User: The target is an acetyltransferase from a Flavobacteriales bacterium.

Target sequence: MICKIYRNIFKIKDKFLSNIRILHLKMKYPNIEIIGTTYIARNCEIVCVDGGKMILKNAHINYGSFVFCANGAELIIDSAYIGMNSVVVALEKIHIKPNCEIAEMVVIRDQDHQHNLSGIPIKEQGFNSNPIIINENVWIGAKATILKGVEITANSVVGANAVVTKSIIKPSVVAGTPAKEIIKKIK

Starting nanobody, numbered sequentially: EVQLQASGGGLVQPGGSLRLSCAASGITVSRSLMSWYRQAPGKQREVVATITPNGVAFYQDSVEGRFTISRDMAKNTVYLQMNSLKPEDTAVYFCNAETSRGGSGSYWGQGTQVTVSS

Folding the sequences together gives this model.
Amino acid sequence: MICKIYRNIFKIKDKFLSNIRILHLKMKYPNIEIIGTTYIARNCEIVCVDGGKMILKNAHINYGSFVFCANGAELIIDSAYIGMNSVVVALEKIHIKPNCEIAEMVVIRDQDHQHNLSGIPIKEQGFNSNPIIINENVWIGAKATILKGVEITANSVVGANAVVTKSIIKPSVVAGTPAKEIIKKIK
Amino acid sequence: EVQLQASGGGLVQPGGSLRLSCAASGITVSRSLMSWYRQAPGKQREVVATITPNGVAFYQDSVEGRFTISRDMAKNTVYLQMNSLKPEDTAVYFCNAETSRGGSGSYWGQGTQVTVSS
Repeated sequence: MICKIYRNIFKIKDKFLSNIRILHLKMKYPNIEIIGTTYIARNCEIVCVDGGKMILKNAHINYGSFVFCANGAELIIDSAYIGMNSVVVALEKIHIKPNCEIAEMVVIRDQDHQHNLSGIPIKEQGFNSNPIIINENVWIGAKATILKGVEITANSVVGANAVVTKSIIKPSVVAGTPAKEIIKKIK
Repeated sequence: EVQLQASGGGLVQPGGSLRLSCAASGITVSRSLMSWYRQAPGKQREVVATITPNGVAFYQDSVEGRFTISRDMAKNTVYLQMNSLKPEDTAVYFCNAETSRGGSGSYWGQGTQVTVSS
């Protein structure tokens, strides 16, 4: 009885605080559009600057996550769960489509530092970017990394600790570093 | 506390059938990534079948067409129906649950022995 009552009060308070955080984000970042039943937990850092556009639609962004959009990029999180302490950084385009389950400490970045120019320090070479598309109903396990230019086909599963370097072009379960198919969908 | 209780193993003749059950508590199977793994003597543990929260099933090539993963939401239980069993299916079978919410984790049940022998 007492534990259940306490959990209900905490849940109501937590939802109220999320709504306050959403209000502050809308005022601070005019290019962030927050739609529907979006929930933003405490200690998240959500930033949209330098011509970026961010859409959070029915999104659940859990504790401590970093969601960043800049450089004229488009970042869309639609009806998806982003686990604790995850990192989503868009410098070109990231689209996370509906019903994705993204666990804790996942990194999704559409860029890396350039390192191709001889005689120039890496930090001075800028960034290479390519879009990331995570299609519907994708499961991404804890501590996985999704690299630039990756498209993940709907219903796929990315195993924990996997590093996805190449697109997943058919529904599959991938794991490892680099991620490779370990089992496939049967019809 | 998350607990996965696997059962249904046993000794069966080649060509026979068994149904493994994995009763879960502390998690909801419809919100978890549920898998069956097996480990044969002297070999590494391998994934046999996986079912996503939305009910999409994946199978290892060697069991495709013979094994079926399914769920009973009311009983919070995952099944592995194993038909046309072969001696190479002999292994300890483990159920696994992976969660993404409320502190994600990977949880393992106790193994259940399946032995296929004439």

Expert: All structures and binding effects discussed here are computed predictions, not measurements.

User: The first candidate combines Phe58Leu and Ser100Arg in the binder. Phe58, in CDR2, packs against target Pro171, Ser172, Val173 and Ile183 through Lys185. Ser100, in CDR3, hydrogen-bonds to target Tyr81 and Glu101 and rests against Ala103 and Trp139. Should this be considered a gain-of-binding variant?

Expert: No, predicted binding falls sharply, and no reliable pose emerges. Losing the ring or crowding serine's site with arginine could each be responsible. The starting design remains the parent sequence.

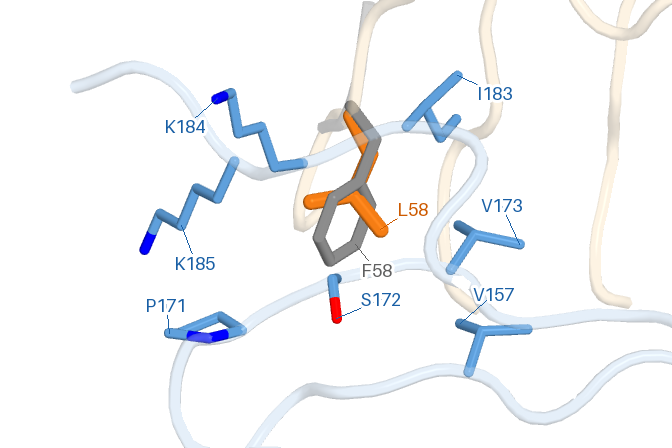
Phe58Leu near target Pro171, Val173 and Ile183, with the old side chain gray, the new one orange and target residues blue. Each close-up shows one of several predicted models, with close polar atoms joined by dashes; the text goes by what most predictions agree on, which may be fewer bonds.

User: Will the target be bound less tightly after Phe58Gln alone, which replaces that same ring?

Expert: Yes, far less tightly in the prediction, again without a dependable pose. A flexible, polar amide is probably a poor match for this largely nonpolar patch.

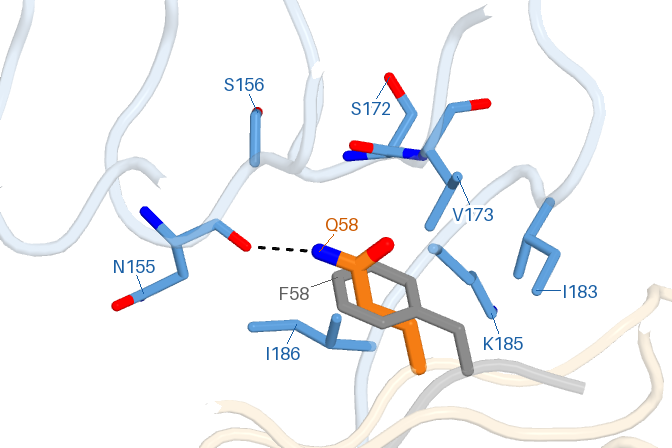
Phe58Gln beside target Val173, Ile183 and Lys185.

User: Binder Thr50, in CDR2, only grazes target Ile183. Explain what Thr50Ser does to binding.

Expert: It greatly impairs predicted binding. Serine still grazes Ile183, so the contacts do not explain the loss. Threonine's methyl group may help support the binder's own structure.

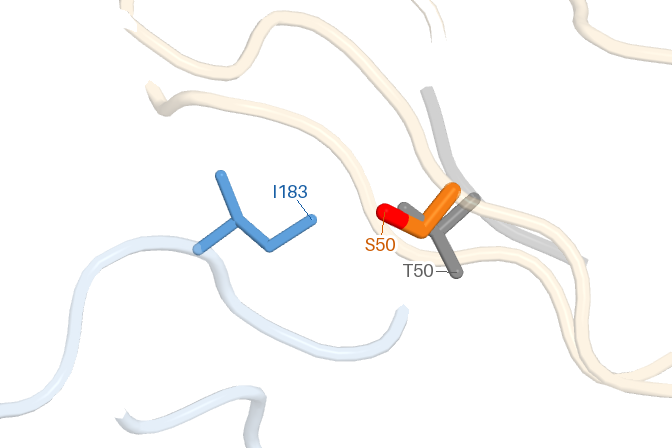
Thr50Ser next to target Ile183.

User: Gly103, in the binder's CDR3, lightly touches target Met84 and Glu104. Is the Gly103Arg version a better binder than the parent sequence?

Expert: Yes, it is predicted to be better, and it becomes the parent sequence. Arginine touches the same residues just as lightly. Its positive charge may suit nearby Glu104, though no salt bridge appears.

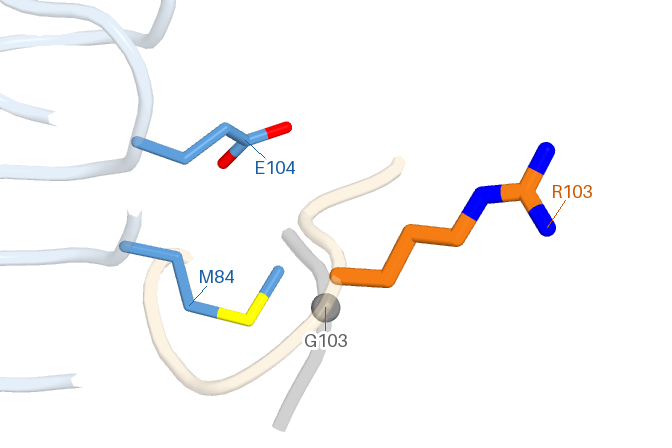
Gly103Arg with target Met84 and Glu104.

User: In the binder's CDR1, Ser32 brushes target Trp139, while Leu33 packs against Trp139 and Val157. Should Ser32Ile with Leu33Phe be considered a gain-of-binding variant?

Expert: No, it loses a great deal of predicted binding and cannot be placed confidently on the target. The added bulk may not fit around Trp139, but neither substitution can be blamed individually.

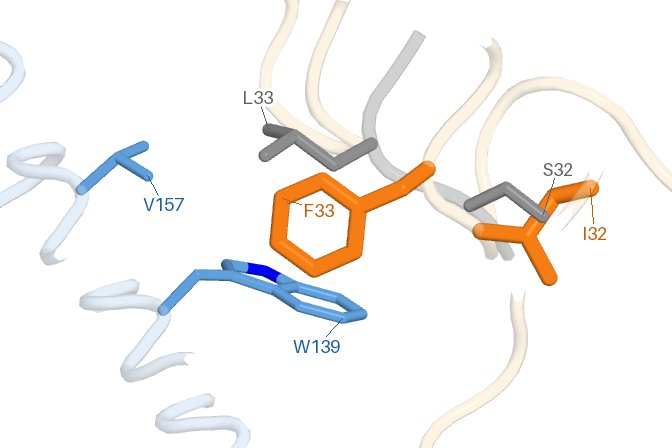
Ser32Ile and Leu33Phe near target Trp139 and Val157.

User: Binder Arg101, in CDR3, lies against target Tyr81 and forms a salt bridge with Glu101. Will the target be bound less tightly after Arg101Lys together with Ser32Asp, at the edge of target Trp139?

Expert: Yes, much less tightly, according to the prediction. Lysine keeps the packing and salt bridge, and aspartate still brushes Trp139, so the contacts offer no explanation. Arginine's flat charged group may matter, or a negative charge may be unwelcome beside the tryptophan.

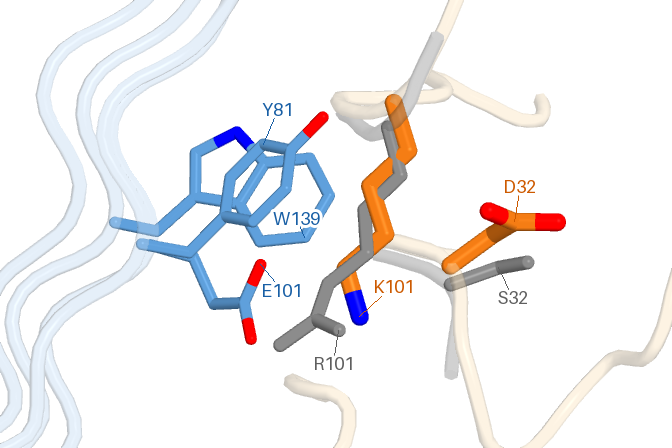
Ser32Asp and Arg101Lys with target Tyr81, Glu101 and Trp139.

User: Binder Thr99, in CDR3, makes only glancing contact with target Trp139. Explain what Thr99Asp does.

Expert: It impairs predicted binding. The glancing contact persists, but binder Gly102 loses its backbone hydrogen bond to target Tyr81, suggesting that aspartate disturbs the loop.

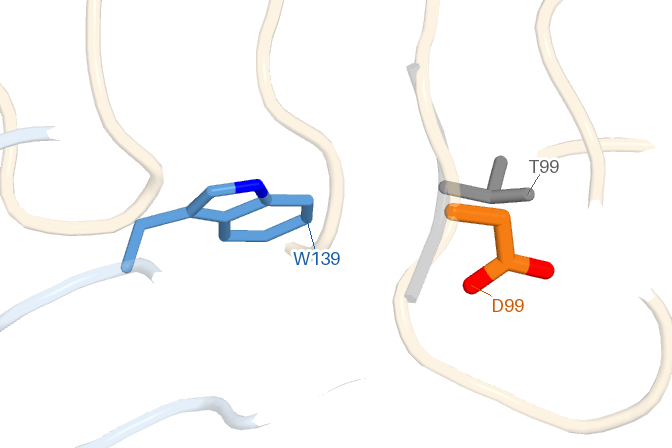
Thr99Asp beside target Trp139.

User: The next candidate pairs Leu33Thr, where leucine meets target Trp139 and Val157, with Phe58Tyr, on the patch around target Val173. Is it a better binder than the parent sequence?

Expert: No, it is predicted to be far poorer, with no trustworthy pose. Threonine offers less nonpolar surface, and tyrosine's hydroxyl may be hard to accommodate; either could contribute.

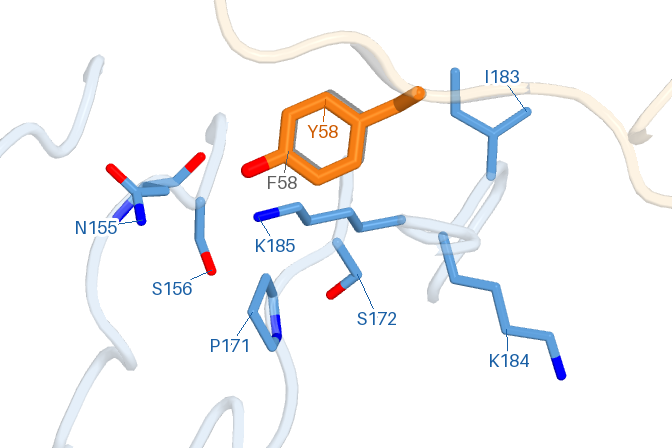
Phe58Tyr, laid onto the parent sequence's pose, near target Pro171, Ser172 and Ile183.

User: Phe58His puts a different ring where phenylalanine contacts target Pro171, Val173 and their neighbors. Should it be considered a gain-of-binding variant?

Expert: No, the computed loss is large. Histidine keeps most of the packing and hydrogen-bonds to the backbone of target Asn155 and Lys185. However, it loses Pro171, and the bond from binder Gly102 to target Tyr81 disappears. The new hydrogen bonds apparently cannot replace a larger, nonpolar ring.

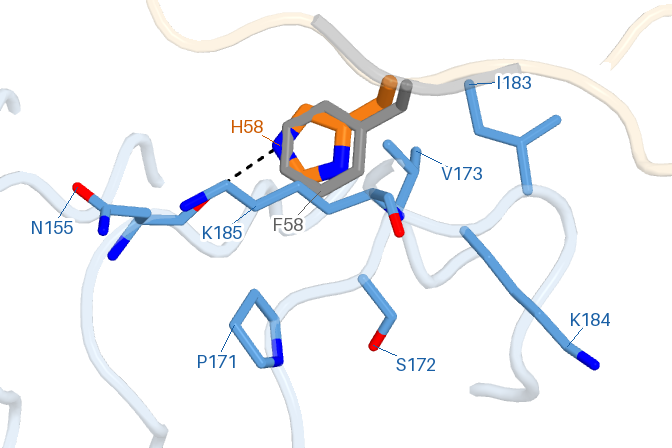
Phe58His among target Asn155, Pro171, Val173 and Lys185.

User: Binder Gly102 makes that backbone hydrogen bond to target Tyr81. Will the target be bound less tightly after Gly102Pro?

Expert: No, more tightly in the prediction, and this becomes the parent sequence. Proline only skims target Asn62, Tyr81 and Met84, without the hydrogen bond in this model, but binder Ser100 and Arg101 now pack against target Glu101. Proline may stiffen CDR3 in a favorable shape.

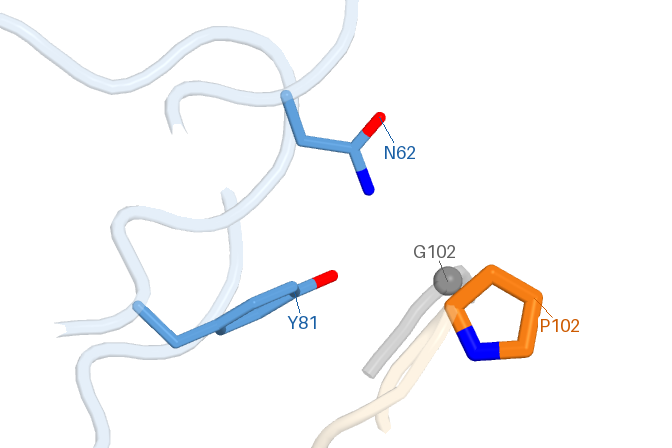
Gly102Pro near target Asn62 and Tyr81.

User: Binder Thr52, in CDR2, has light contact with target Asn155 and Val157. Binder Ser100 hydrogen-bonds to target Glu101 and packs against it, Ala103 and Trp139. Explain what Thr52Gln with Ser100Ile does.

Expert: The pair enhances predicted binding and is carried forward. Gln52 reaches the backbone of target Asn137 and Asn155 with hydrogen bonds and packs against Val157. Ile100 gives up serine's hydrogen bond but extends the packing to target Tyr81 and Ile102. Meanwhile, binder Arg101 stops packing against target Glu101, and binder Ser104 loses its backbone bond to target Glu104. Longer polar reach and fuller nonpolar packing are both plausible benefits, and the credit cannot be divided.

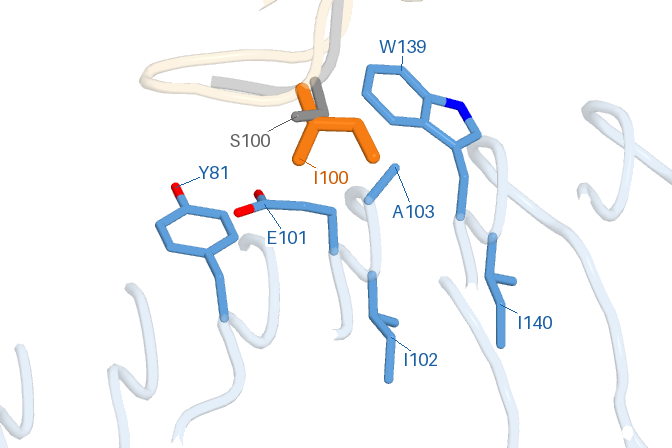
Ser100Ile among target Tyr81, Glu101, Ile102, Ala103 and Trp139.

User: Leu33Ala shortens the side chain on target Trp139 and Val157, and Ile100Val shortens the one spanning target Tyr81 to Trp139. Is this combination a better binder than the parent sequence?

Expert: No, it is expected to be much poorer. Ala33 loses target Val157, Val100 loses target Glu101 and Ile102, and binder Gln52 loses its bonds to the target backbone. Hydrogen bonds form from binder Asn54 to target Asn137 and from binder Ser104 to target Glu104, but the smaller side chains probably leave the surface around Trp139 underfilled.

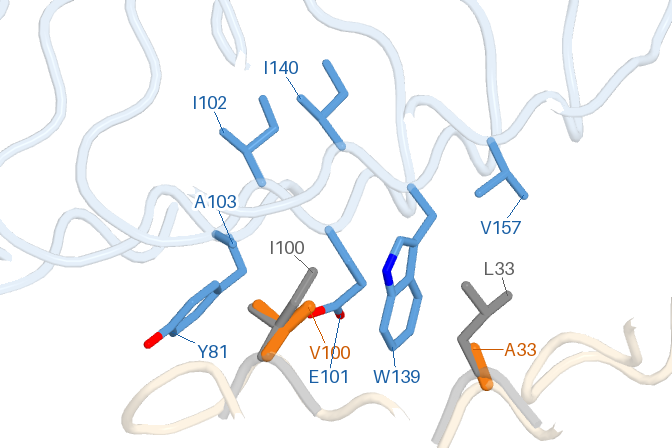
Leu33Ala and Ile100Val with target Glu101, Ile102, Trp139 and Val157.

User: In the current parent sequence, Phe58 still covers target Pro171 through Val173 and Ile183 through Lys185. Should Phe58Leu on its own be considered a gain-of-binding variant?

Expert: No, it loses predicted binding. Leucine no longer reaches target Ile183 or Lys184. Binder Tyr59 loses its backbone pairing with target Lys184, and binder Val56 parts from Lys185. Binder Asn54 switches its hydrogen bond from target Asn155 to Asn137, and Ser104 regains its backbone bond to target Glu104. Leucine seems to have suitable chemistry but too little breadth to hold the target's C-terminal stretch.

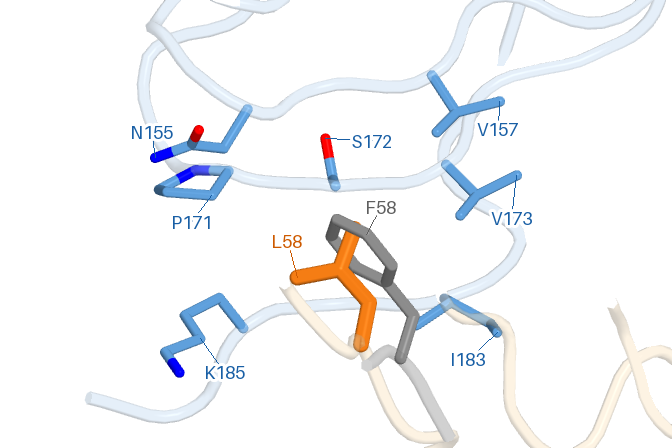
Phe58Leu with target Pro171, Val173, Ile183 and Lys185.

User: That phenylalanine's neighbors include target Lys184 and Lys185. Will the target be bound less tightly after Phe58Glu?

Expert: Yes, the predicted drop is large. Glutamate packs only against target Val173 and Lys185 and forms no salt bridge. Binder Gln52 trades its bond to the backbone of target Asn137 for one to the side chain, and binder Asn54 also bonds to Asn137. Placing a charge on this nonpolar patch is probably costly despite the lysines.

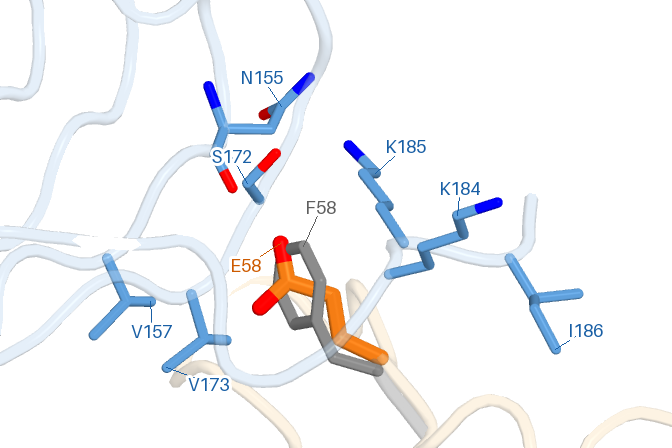
Phe58Glu near target Val173, Lys184 and Lys185.

User: In the binder's CDR2, Pro53 rests on target Trp139, while Asn54 packs against target Asn137 and hydrogen-bonds to Asn155. Explain what Pro53Asn with Asn54Asp does.

Expert: It severely impairs predicted binding. Asn53 still meets Trp139, Asp54 bonds to Asn137 instead of Asn155, and binder Ser104 gains a backbone bond to target Glu104. These modest shifts hardly explain the loss. Removing proline's rigidity or adding a negative charge near target Glu101 might contribute.

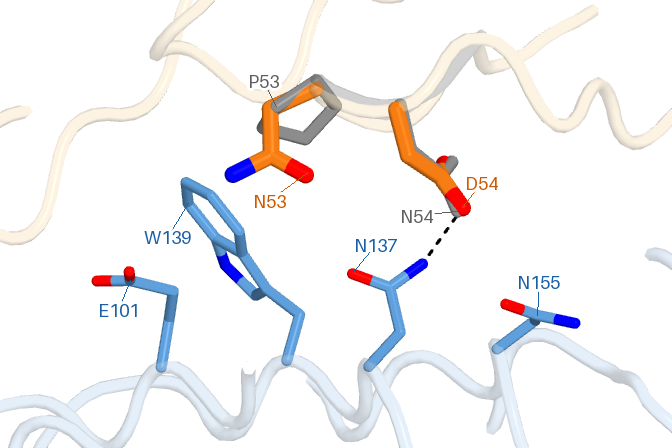
Pro53Asn and Asn54Asp with target Glu101, Asn137, Trp139 and Asn155.

User: Which design comes out best overall?

Expert: The one carrying Thr52Gln, Ser100Ile, Gly102Pro and Gly103Arg. It is predicted to bind far better than the starting design, with a confidently modelled interface in which the backbone of binder Pro102 does hydrogen-bond to target Tyr81.

Final sequence: EVQLQASGGGLVQPGGSLRLSCAASGITVSRSLMSWYRQAPGKQREVVATIQPNGVAFYQDSVEGRFTISRDMAKNTVYLQMNSLKPEDTAVYFCNAETIRPRSGSYWGQGTQVTVSS

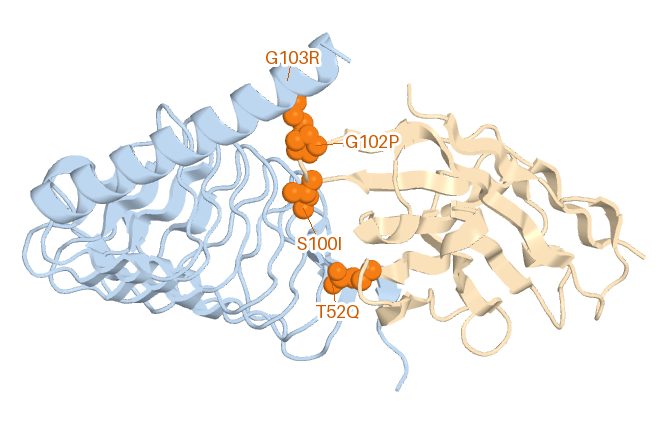
The final complex, with the target pale blue, the binder pale orange and the side chains that differ from the start as orange spheres.

User: What does this target want from a binder?

Expert: The predictions favor nonpolar packing at two sites. Target Pro171, Val173 and Ile183 suit the broad ring of binder Phe58, flanked by Tyr59's backbone pairing and Asp61's salt bridge with target Lys184. The surface around target Trp139 suits binder Leu33, Pro53 and Ile100, although these were changed only in pairs.

Around those sites, the favored binder has Gln52 reaching the target backbone, Arg101 pairing with target Glu101, a rigid Pro102, and Arg103 near target Glu104.

The predictions argue against smaller, polar or charged residues at binder position 58, serine at 50 and aspartate at 99. Paired substitutions also caution against resizing Leu33 or adding acidic residues at 32 and 54. Extra hydrogen bonds do not appear to make up for lost packing.